# Edits to an antibody Fv against a Methylobacterium HicA family toxin

Target, a type II toxin-antitoxin system HicA family toxin: MAAVTPAAAIDRARALLVAEGFVEVGQGTRGESFYFSLPGAEGQLRVANHPRTPRQRLKHPEVVASLVVAEPLSEAALRGRLSATLRDFRARRGQPTMAIKPPRQL

Starting Fv, numbered sequentially along each chain: VH: QVQLKQSGAELMKPGASVKISCKATGYTFTNSLTEWVKQRPGHGLEWIGEIAPSRGLSNYNEKFKGKATLTADTSSNTAYMQLSSLTSEDSAVYYCARVEFDDDDDDDDPGMDFWGQGTSVTVSS VL: DIQLTQSPASLSASVGETVTITCRASGNVGIAVAWYQQKQGKSPQLLVYNEGILADGVPSRFSGSGSGTQYSLKINSLQPEDFGNYYCQHNALLPHTFGGGTKLELK

Computed backbone of the complex, before any changes:
């Protein structure tokens, strides 16, 4: 049950979200934040190693849930936090919309 | 050419309300935030609040809730700030400014890169 | 609220000197710090934001640095147009706050 680095935990969260039917639709310029949509649902879920600033939240209100991994986590802790984040996403999403931020290119 | 043009100076009586306009040109108004800043002589700069025009969402400095109301008209690319129940403490120069975000949903928090010329409000006794 | 303590409040210097202005935050503001210049009777202008990124058109003699709670603006080889007021601002939490300002005057 060893803790993994934030980057490794984020990579695992990204894989788990894809398994849950989410689609990665963007990532931050520094490769530290990742954005997911769920087809047929409004809003985005964010996974990152740092919290958003107030301006970032104001500019992008479509991000309704965020998983922040700023320290090493065990697999069990990661899954617990991801479950809580998924509950937030379901509770905060509005009506389905096609107005989703386009994926970043690499 | 990015420009924010503010409405002209206002001389107001105590208890009145004033509405300051900030017309944006040369950029996509709906992809940016419009910030509002107060400056009184000897008091430096105070942040009032900000508005995201595309969604009509705002953040306010708690100090200015109830005093300032931020709105935006996307058809005219104009942001507004209304100041209510004016007192002598409201005599100041008020600025609007732009914060533009990259489409990439960048992790950076950019600054206020373009400012209006300022609107002087003077509240007489 | 996070408060920014800016020092010095005023500074006299000659053209060609190098000066440093500091900004200390009462809590961690990370990379979300910006620096502004305001000349007498004019609007403020953005100089530096985030991890010391220069705004467009700002000369390379300006540089920003710092992290956590301690931030600095350095101006190498002062020019006549550099005299005026300087303000730091953080955007890490609401409300966004400014430092008290530094008046940079010609000696």
């Amino acid at each position: 049950m060893a803790a993994v680095t934030p980057a490794a935990a984020i990579d695992r969260a990204r894989a788990l979200l894809v398994a849950e039917g989410f689609v990665e639709v963007g990532q931050g310029t520094r490769g530290e934040s990742f954005y997911f949509s769920l087809p047929g649902a409004e809003g985005q879920l964010r996974v990152a190693n740092h919290p958003r600033t107030p301006r970032q939240r104001l500019k992008h209100p479509e991000v309704v849930a965020s998983l922040v991994v700023a320290e090493p986590l065990s697999e069990a802790a990661l899954r617990g936090r991801l479950s809580a984040t998924l509950r937030d996403f379901r509770a905060r999403r509005g009506q389905p919309t096609m107005a989703i931020k386009p994926p970043r290119q690499l | 050419q990015v420009q924010l043009k503010q409405s002209g100076a206002e001389l107001m009586k105590p208890g009145a309300s004033v509405k300051i306009s900030c017309k944006a040109t040369g950029y996509t108004f709906t992809n940016s935030l419009t910030e509002w800043v107060k400056q009184r002589p000897g008091h430096g700069l105070e942040w009032i609040g900000e508005i995201a025009p595309s969604r009509g969402l705002s953040n306010y400095n708690e100090k200015f809730k109830g005093k300032a109301t931020l709105t935006a008209d996307t058809s005219s690319n104009t942001a507004y700030m209304q100041l209510s129940s004016l007192t002598s403490e409201d005599s100041a120069v008020y600025y609007c400014a732009r914060v533009e975000f990259d489409d990439d949903d960048d992790d950076d928090d950019p600054g206020m890169d373009f400012w209006g010329q300022g609107t002087s409000v003077t509240v007489s006794s | 609220d996070i408060q920014l303590t800016q020092s010095p409040a005023s500074l006299s210097a000659s053209v060609g000197e190098t000066v440093t202005i500091t900004c200390r935050a009462s809590g961690n503001v990370g990379i979300a710090v910006a620096w502004y210049q305001q000349k007498q009777g004019k609007s403020p202008q953005l100089l530096v934001y985030n991890e010391g990124i220069l705004a467009d058109g700002v000369p390379s003699r300006f540089s920003g640095s710092g992290s956590g709670t301690q931030y600095s603006l350095k101006i190498n080889s002062l020019q006549p147009e550099d005299f005026g007021n300087y303000y730091c601002q953080h955007n890490a939490l609401l409300p966004h706050t400014f430092g008290g300002g530094t008046k940079l005057e010609l000696k």

All structures and binding effects described here were computed, not measured.

## 1. Edits at VH 50 and VH 58

The VH edits were E to R at position 50 and S to G at position 58. In CDR-H2, E50 had formed a salt bridge with target R55 and packed against target L58, which VH S58 only grazed.

Predicted affinity fell sharply, and the starting design remained the template. The variant could not be placed reliably on the target. Setting a positive charge beside target R55 probably replaced attraction with repulsion, although the glycine may have contributed.

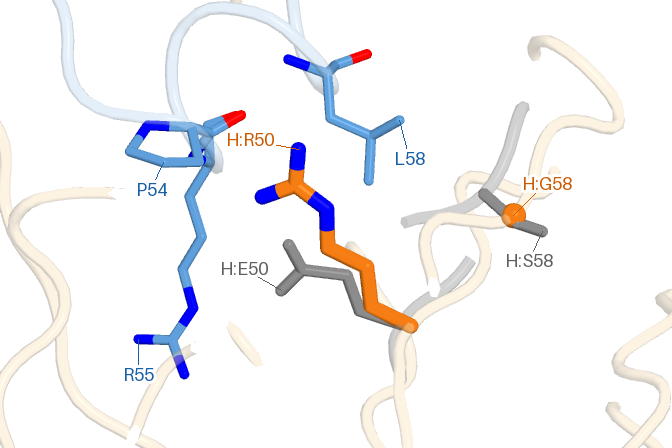
VH E to R at position 50 and S to G at position 58, overlaid on the template pose near target P54, R55 and L58, with old side chains gray, new ones orange and target residues blue. The close-ups each come from a single predicted structure, whose polar contacts are dashed; a bond that most other predictions lack is treated as absent in the text.

## 2. Edits at VH 57 and VL 94

This trial combined L to P at position 57 of VH with L to F at position 94 of VL. The leucines had rested against target P61 and P54, respectively.

The result was a large predicted loss, and the template was kept. No dependable binding mode emerged. Proline may have distorted CDR-H2, or the rigid phenyl ring may have fitted poorly against target P54.

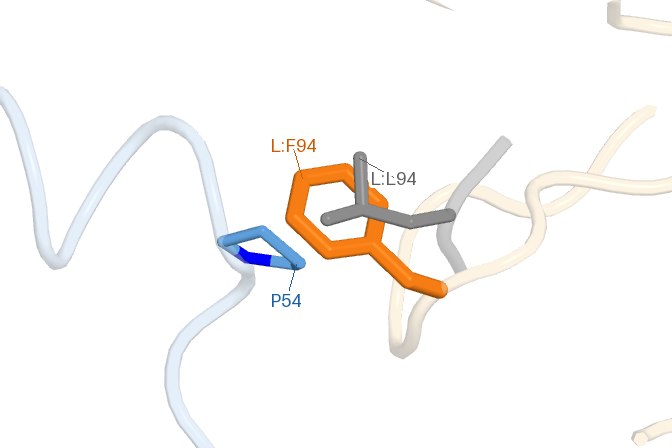
VL L to F at position 94, beside target P54.

## 3. Edits at VH 109 and VL 91

VH received D to Q at position 109, and VL received N to L at position 91. VH D109 had hydrogen-bonded to target T53 and formed a salt bridge with target R55, packing against both. VL N91 had also touched and hydrogen-bonded to that arginine.

The variant was far inferior by the score and was discarded. Its placement was uncertain, but withdrawing polar partners from both sides of the pairing of chains may have left target R55 poorly compensated.

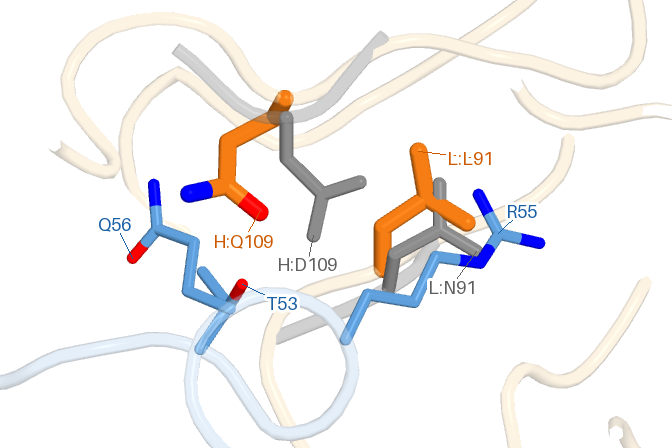
VH D to Q at position 109 and VL N to L at position 91, overlaid on the template pose near target T53, R55 and Q56.

## 4. Edits at VL 89 and VL 94

Both edits lay in CDR-L3: Q to N at position 89 and L to Y at position 94. VL Q89 had only brushed target R55, whereas VL L94 had packed against target P54.

Predicted affinity decreased, so neither edit was retained. The model offered no trustworthy arrangement of the chains. As in trial 2, an aromatic ring may have been too bulky at VL 94.

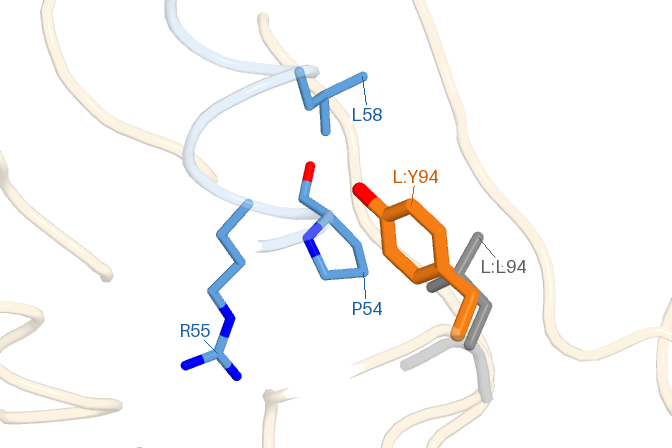
VL L to Y at position 94, overlaid on the template pose near target P54, R55 and L58.

## 5. Edits at VH 32 and VH 109

The VH edits were S to Y at position 32 and D to A at position 109. S32 had made marginal contact with target K59, and D109 had engaged target T53 and R55.

This was a much poorer predicted binder, and the template stood. With the complex poorly defined, the cause remained open. Alanine offered little side chain to replace the aspartate's contacts, and tyrosine may have crowded CDR-H1.

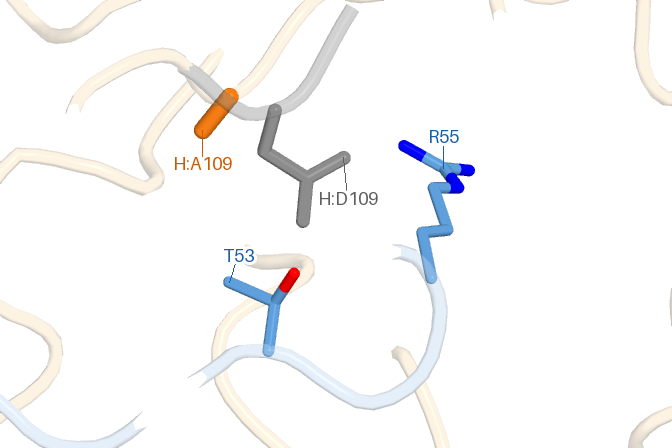
VH D to A at position 109, with target T53 and R55.

## 6. Edits at VH 50 and VL 91

E to Y at position 50 of VH was paired with N to E at position 91 of VL. Both original residues had held target R55, by a salt bridge and a hydrogen bond, respectively. VH E50 had also touched target L58.

A large predicted loss followed, and the pair was dropped. No convincing complex was obtained. The new acid in VL did not rescue a variant lacking VH E50, suggesting that the placement of charge around the arginine mattered.

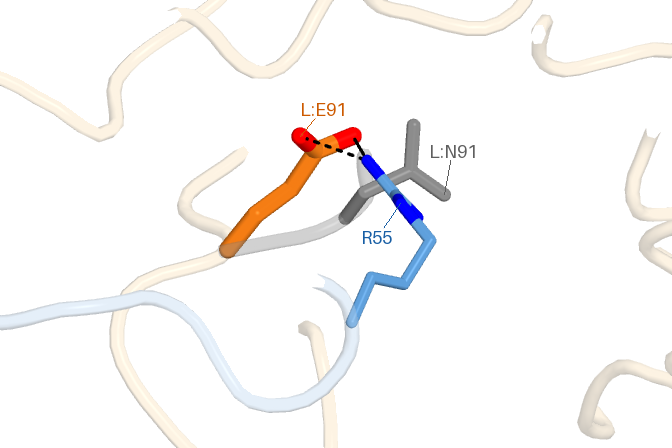
VL N to E at position 91, next to target R55.

## 7. Edits at VL 93 and VL 94

The VL edits were L to K at position 93 and L to F at position 94. L93 had lain at the fringe of target P54, with L94 packed against it.

Predicted affinity dropped steeply, leaving the template unchanged. The binding mode was unresolved. An aromatic residue at VL 94 had again accompanied a loss, though never as the sole edit, and lysine may also have been unwelcome near this basic helix.

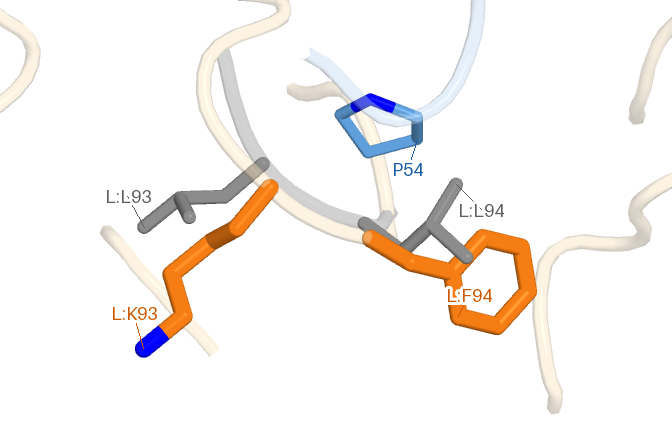
VL L to K at position 93 and L to F at position 94, near target P54.

## 8. Edits at VH 57 and VH 59

CDR-H2 received L to M at position 57 and N to W at position 59. VH L57 had packed against target P61, and VH N59 against target L58.

The variant was inferior by the score and was set aside. Its new contacts could not be assigned with confidence. Tryptophan, the more drastic change, may have needed more room than the helix surface allowed.

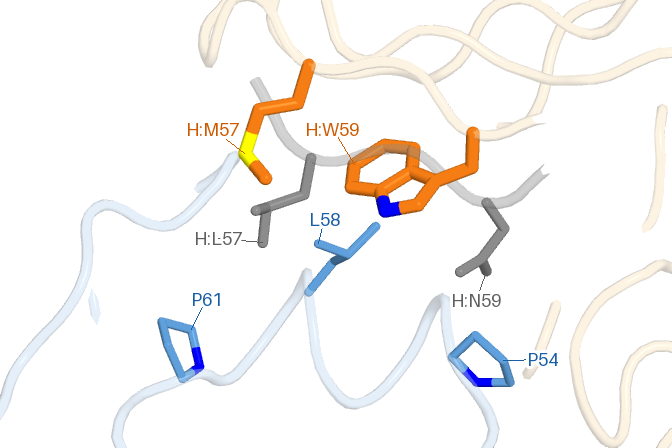
VH L to M at position 57 and N to W at position 59, with target P54, L58 and P61.

## 9. Edits at VH 107 and VH 109

The CDR-H3 edits were D to F at position 107 and D to L at position 109. VH D107 had touched target G28 and H50 and hydrogen-bonded to target S33, while lying near the like-charged target E32. VH D109 had engaged target T53 and R55.

Predicted affinity fell, and the template was retained. No reliable pose was found. Phenylalanine removed the nearby like charge but could not make the aspartate's hydrogen bond, which may have mattered more.

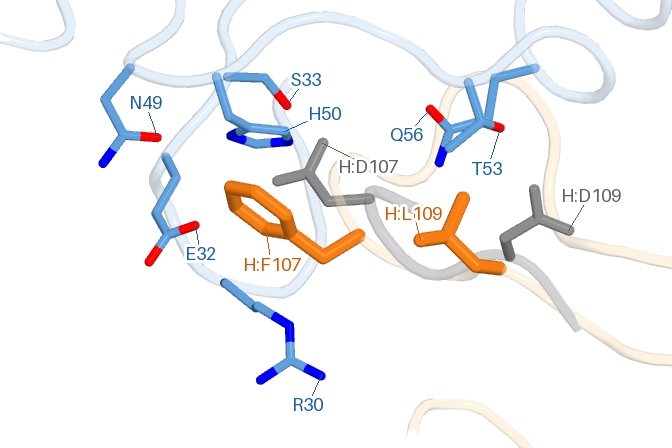
VH D to F at position 107 and D to L at position 109, overlaid on the template pose near target S33, H50, T53 and Q56.

## 10. Edits at VH 58 and VH 106

The VH edits were S to T at position 58 and D to P at position 106. S58 had grazed target L58, and the backbone of D106 had hydrogen-bonded to target Q56.

The result was a predicted gain, and this variant became the template. VH T58 remained peripheral, but VH P106 packed against target Q27, G28 and Y35. Hydrogen bonds appeared from VH D105 to the target T29 backbone and from VH N31 to target K59. VH D107 no longer lay near target E32, although VH R55 lost its salt bridge with target E62. Proline may have steadied the acidic CDR-H3 against the target strands, but its effect was not isolated.

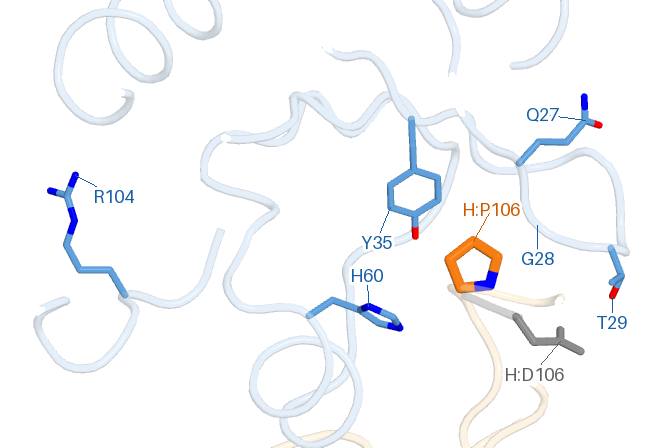
VH D to P at position 106, with target Q27, G28, T29 and Y35.

## 11. Edits at VH 52 and VH 109

VH received A to N at position 52 and D to L at position 109. A52 had packed against target L58. In the current template, D109 had hydrogen-bonded to target T53 and touched target T53 and Q56, with no salt bridge to target R55.

Predicted affinity rose, and both edits entered the template. VH N52 kept its packing and added a hydrogen bond to the target L58 backbone. VH L109 gave up the hydrogen bond but still packed against target T53 and Q56. An aspartate that no longer paired with the arginine was plausibly dispensable. The same leucine had appeared in trial 9, so that loss probably reflected VH F107 or the earlier loop context.

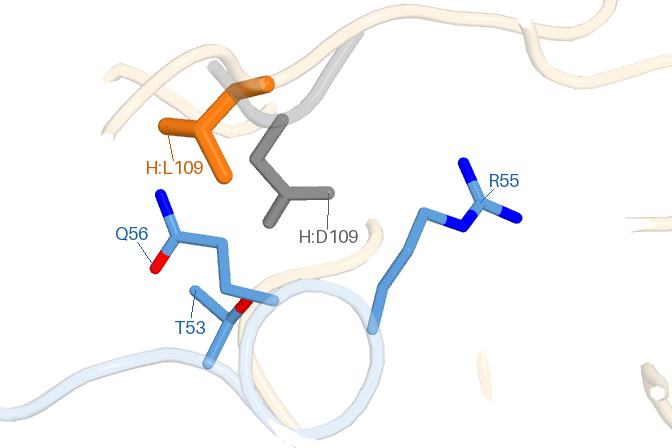
VH D to L at position 109, with target T53, R55 and Q56.

## 12. Edits at VH 106 and VL 92

This trial joined P to E at position 106 of VH with A to P at position 92 of VL. VH P106 had packed against target Q27 and Y35, while VL A92 had skimmed target T53 and P54.

The variant was a poorer predicted binder and was not kept. VH E106 preserved the packing, reached target G26 and formed a main-chain hydrogen bond with target Q27, while VL P92 stayed marginal. However, VH E50, N52 and L109 lost packing against target R55, L58 and T53, respectively. The local additions may have come at the cost of the central fit.

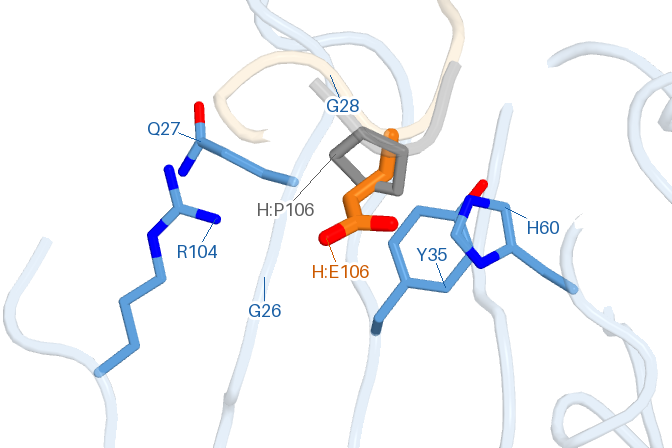
VH P to E at position 106, with target G26, Q27 and Y35.

## 13. Edits at VH 104 and VL 96

The edits were D to I at position 104 of VH and H to Y at position 96 of VL. VH D104 had scarcely reached target Q27 and T29, and VL H96 had packed against target R55.

Predicted affinity was essentially unchanged, and the template stayed. VH I104 made no persistent contact. VL Y96 packed against target P54 and R55 and hydrogen-bonded to the arginine's backbone, but VH N31 lost its hydrogen bond to target K59. These changes may have offset one another.

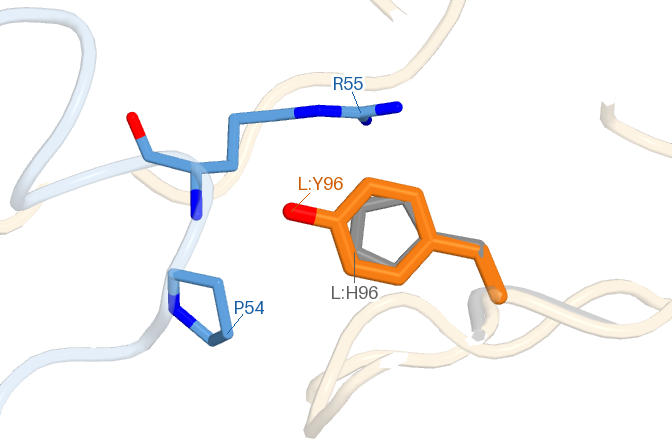
VL H to Y at position 96, with target P54 and R55.

## 14. Edits at VH 110 and VL 92

P to G at position 110 of VH accompanied A to Y at position 92 of VL. The VH P110 backbone had hydrogen-bonded to target R55, and VL A92 had bordered target T53 and P54.

The variant was comparable by the score and did not replace the template. VH G110 barely reached target R55, but the VH L109 backbone took over the hydrogen bond, suggesting that the loop could compensate. VL Y92 remained peripheral despite its size.

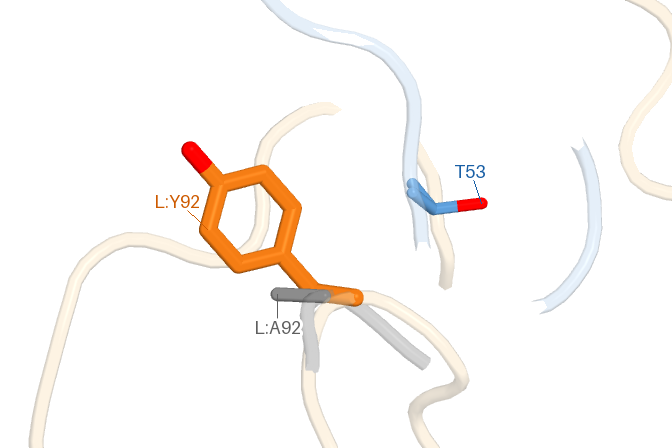
VL A to Y at position 92, near target T53.

## 15. Edits at VH 33 and VH 110

The VH edits were L to M at position 33 and P to A at position 110. L33 had packed against target R55, L58 and K59, and the P110 backbone had bonded to target R55.

Predicted affinity decreased markedly, and both edits were rejected. VH A110 kept the backbone bond, VH M33 lost target K59, and VH D108 lost its backbone bond to target Q56. Similar contacts had disappeared harmlessly in trial 14, so they did not explain the large loss. Methionine may have fitted the helix less well than branched leucine.

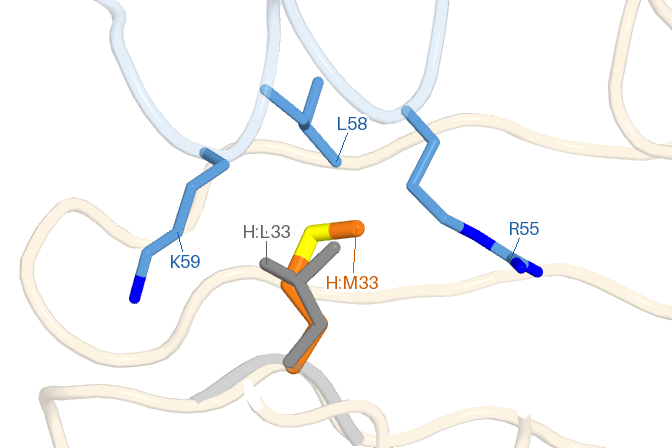
VH L to M at position 33, with target R55, L58 and K59.

## 16. Edits at VH 101 and VH 109

CDR-H3 received F to I at position 101 and L to P at position 109. VH F101 had packed against target R55 and K59, and VH L109 against target T53 and Q56.

The outcome was a large predicted loss, and the template was kept. VH I101 touched only target K59, and VH P109 merely brushed target Q56. VH E50 and N52 also lost packing against the helix. Removing the aromatic face beside target R55 and constraining the backbone at VH 109 may both have loosened the interface.

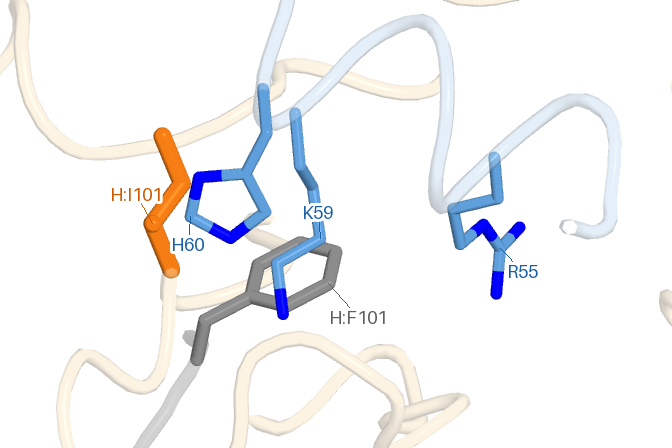
VH F to I at position 101, with target R55, K59 and H60.

## Resulting design and target preferences

The best design came from trial 11 and was a far better predicted binder than the start. It carried four VH edits: A to N at position 52, S to T at position 58, D to P at position 106 and D to L at position 109.

Sequence: VH: QVQLKQSGAELMKPGASVKISCKATGYTFTNSLTEWVKQRPGHGLEWIGEINPSRGLTNYNEKFKGKATLTADTSSNTAYMQLSSLTSEDSAVYYCARVEFDDDDPDDLPGMDFWGQGTSVTVSS VL: DIQLTQSPASLSASVGETVTITCRASGNVGIAVAWYQQKQGKSPQLLVYNEGILADGVPSRFSGSGSGTQYSLKINSLQPEDFGNYYCQHNALLPHTFGGGTKLELK

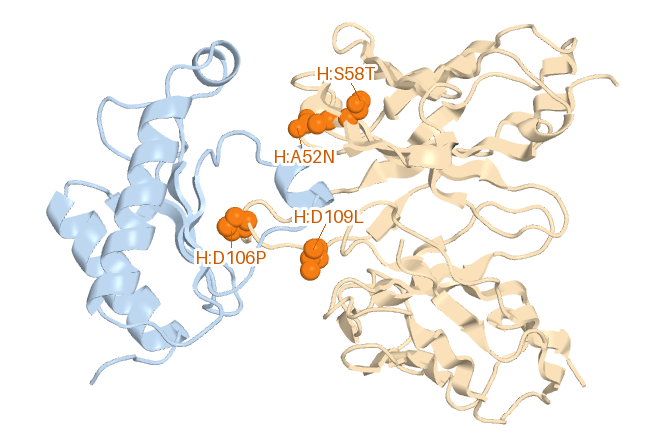
The final complex, with the target pale blue, the binder pale orange and side chains that differ from the start as orange spheres.

The predictions favored an interface centered on target R55, with acids at VH 35 and 50 for salt bridges and VH L33, V99 and F101 and VL H96 packed around it. Along the same helix, they favored leucine at VL 94 against target P54, asparagine at VH 52 for the target L58 backbone, and leucine at VH 57 against target P61.

In CDR-H3, they favored proline at VH 106 against target Q27 and Y35, and aspartate at VH 107, which in the final model bonded to target S33, Y35 and R46. Leucine suited VH 109 in that context.

Because edits came in pairs, individual effects remained inferences. The predictions argued against replacing VH E50, L33, F101 or D107 or VL N91, against bulky aromatics at VL 94 or VH 59, and against proline at VH 57 or 109.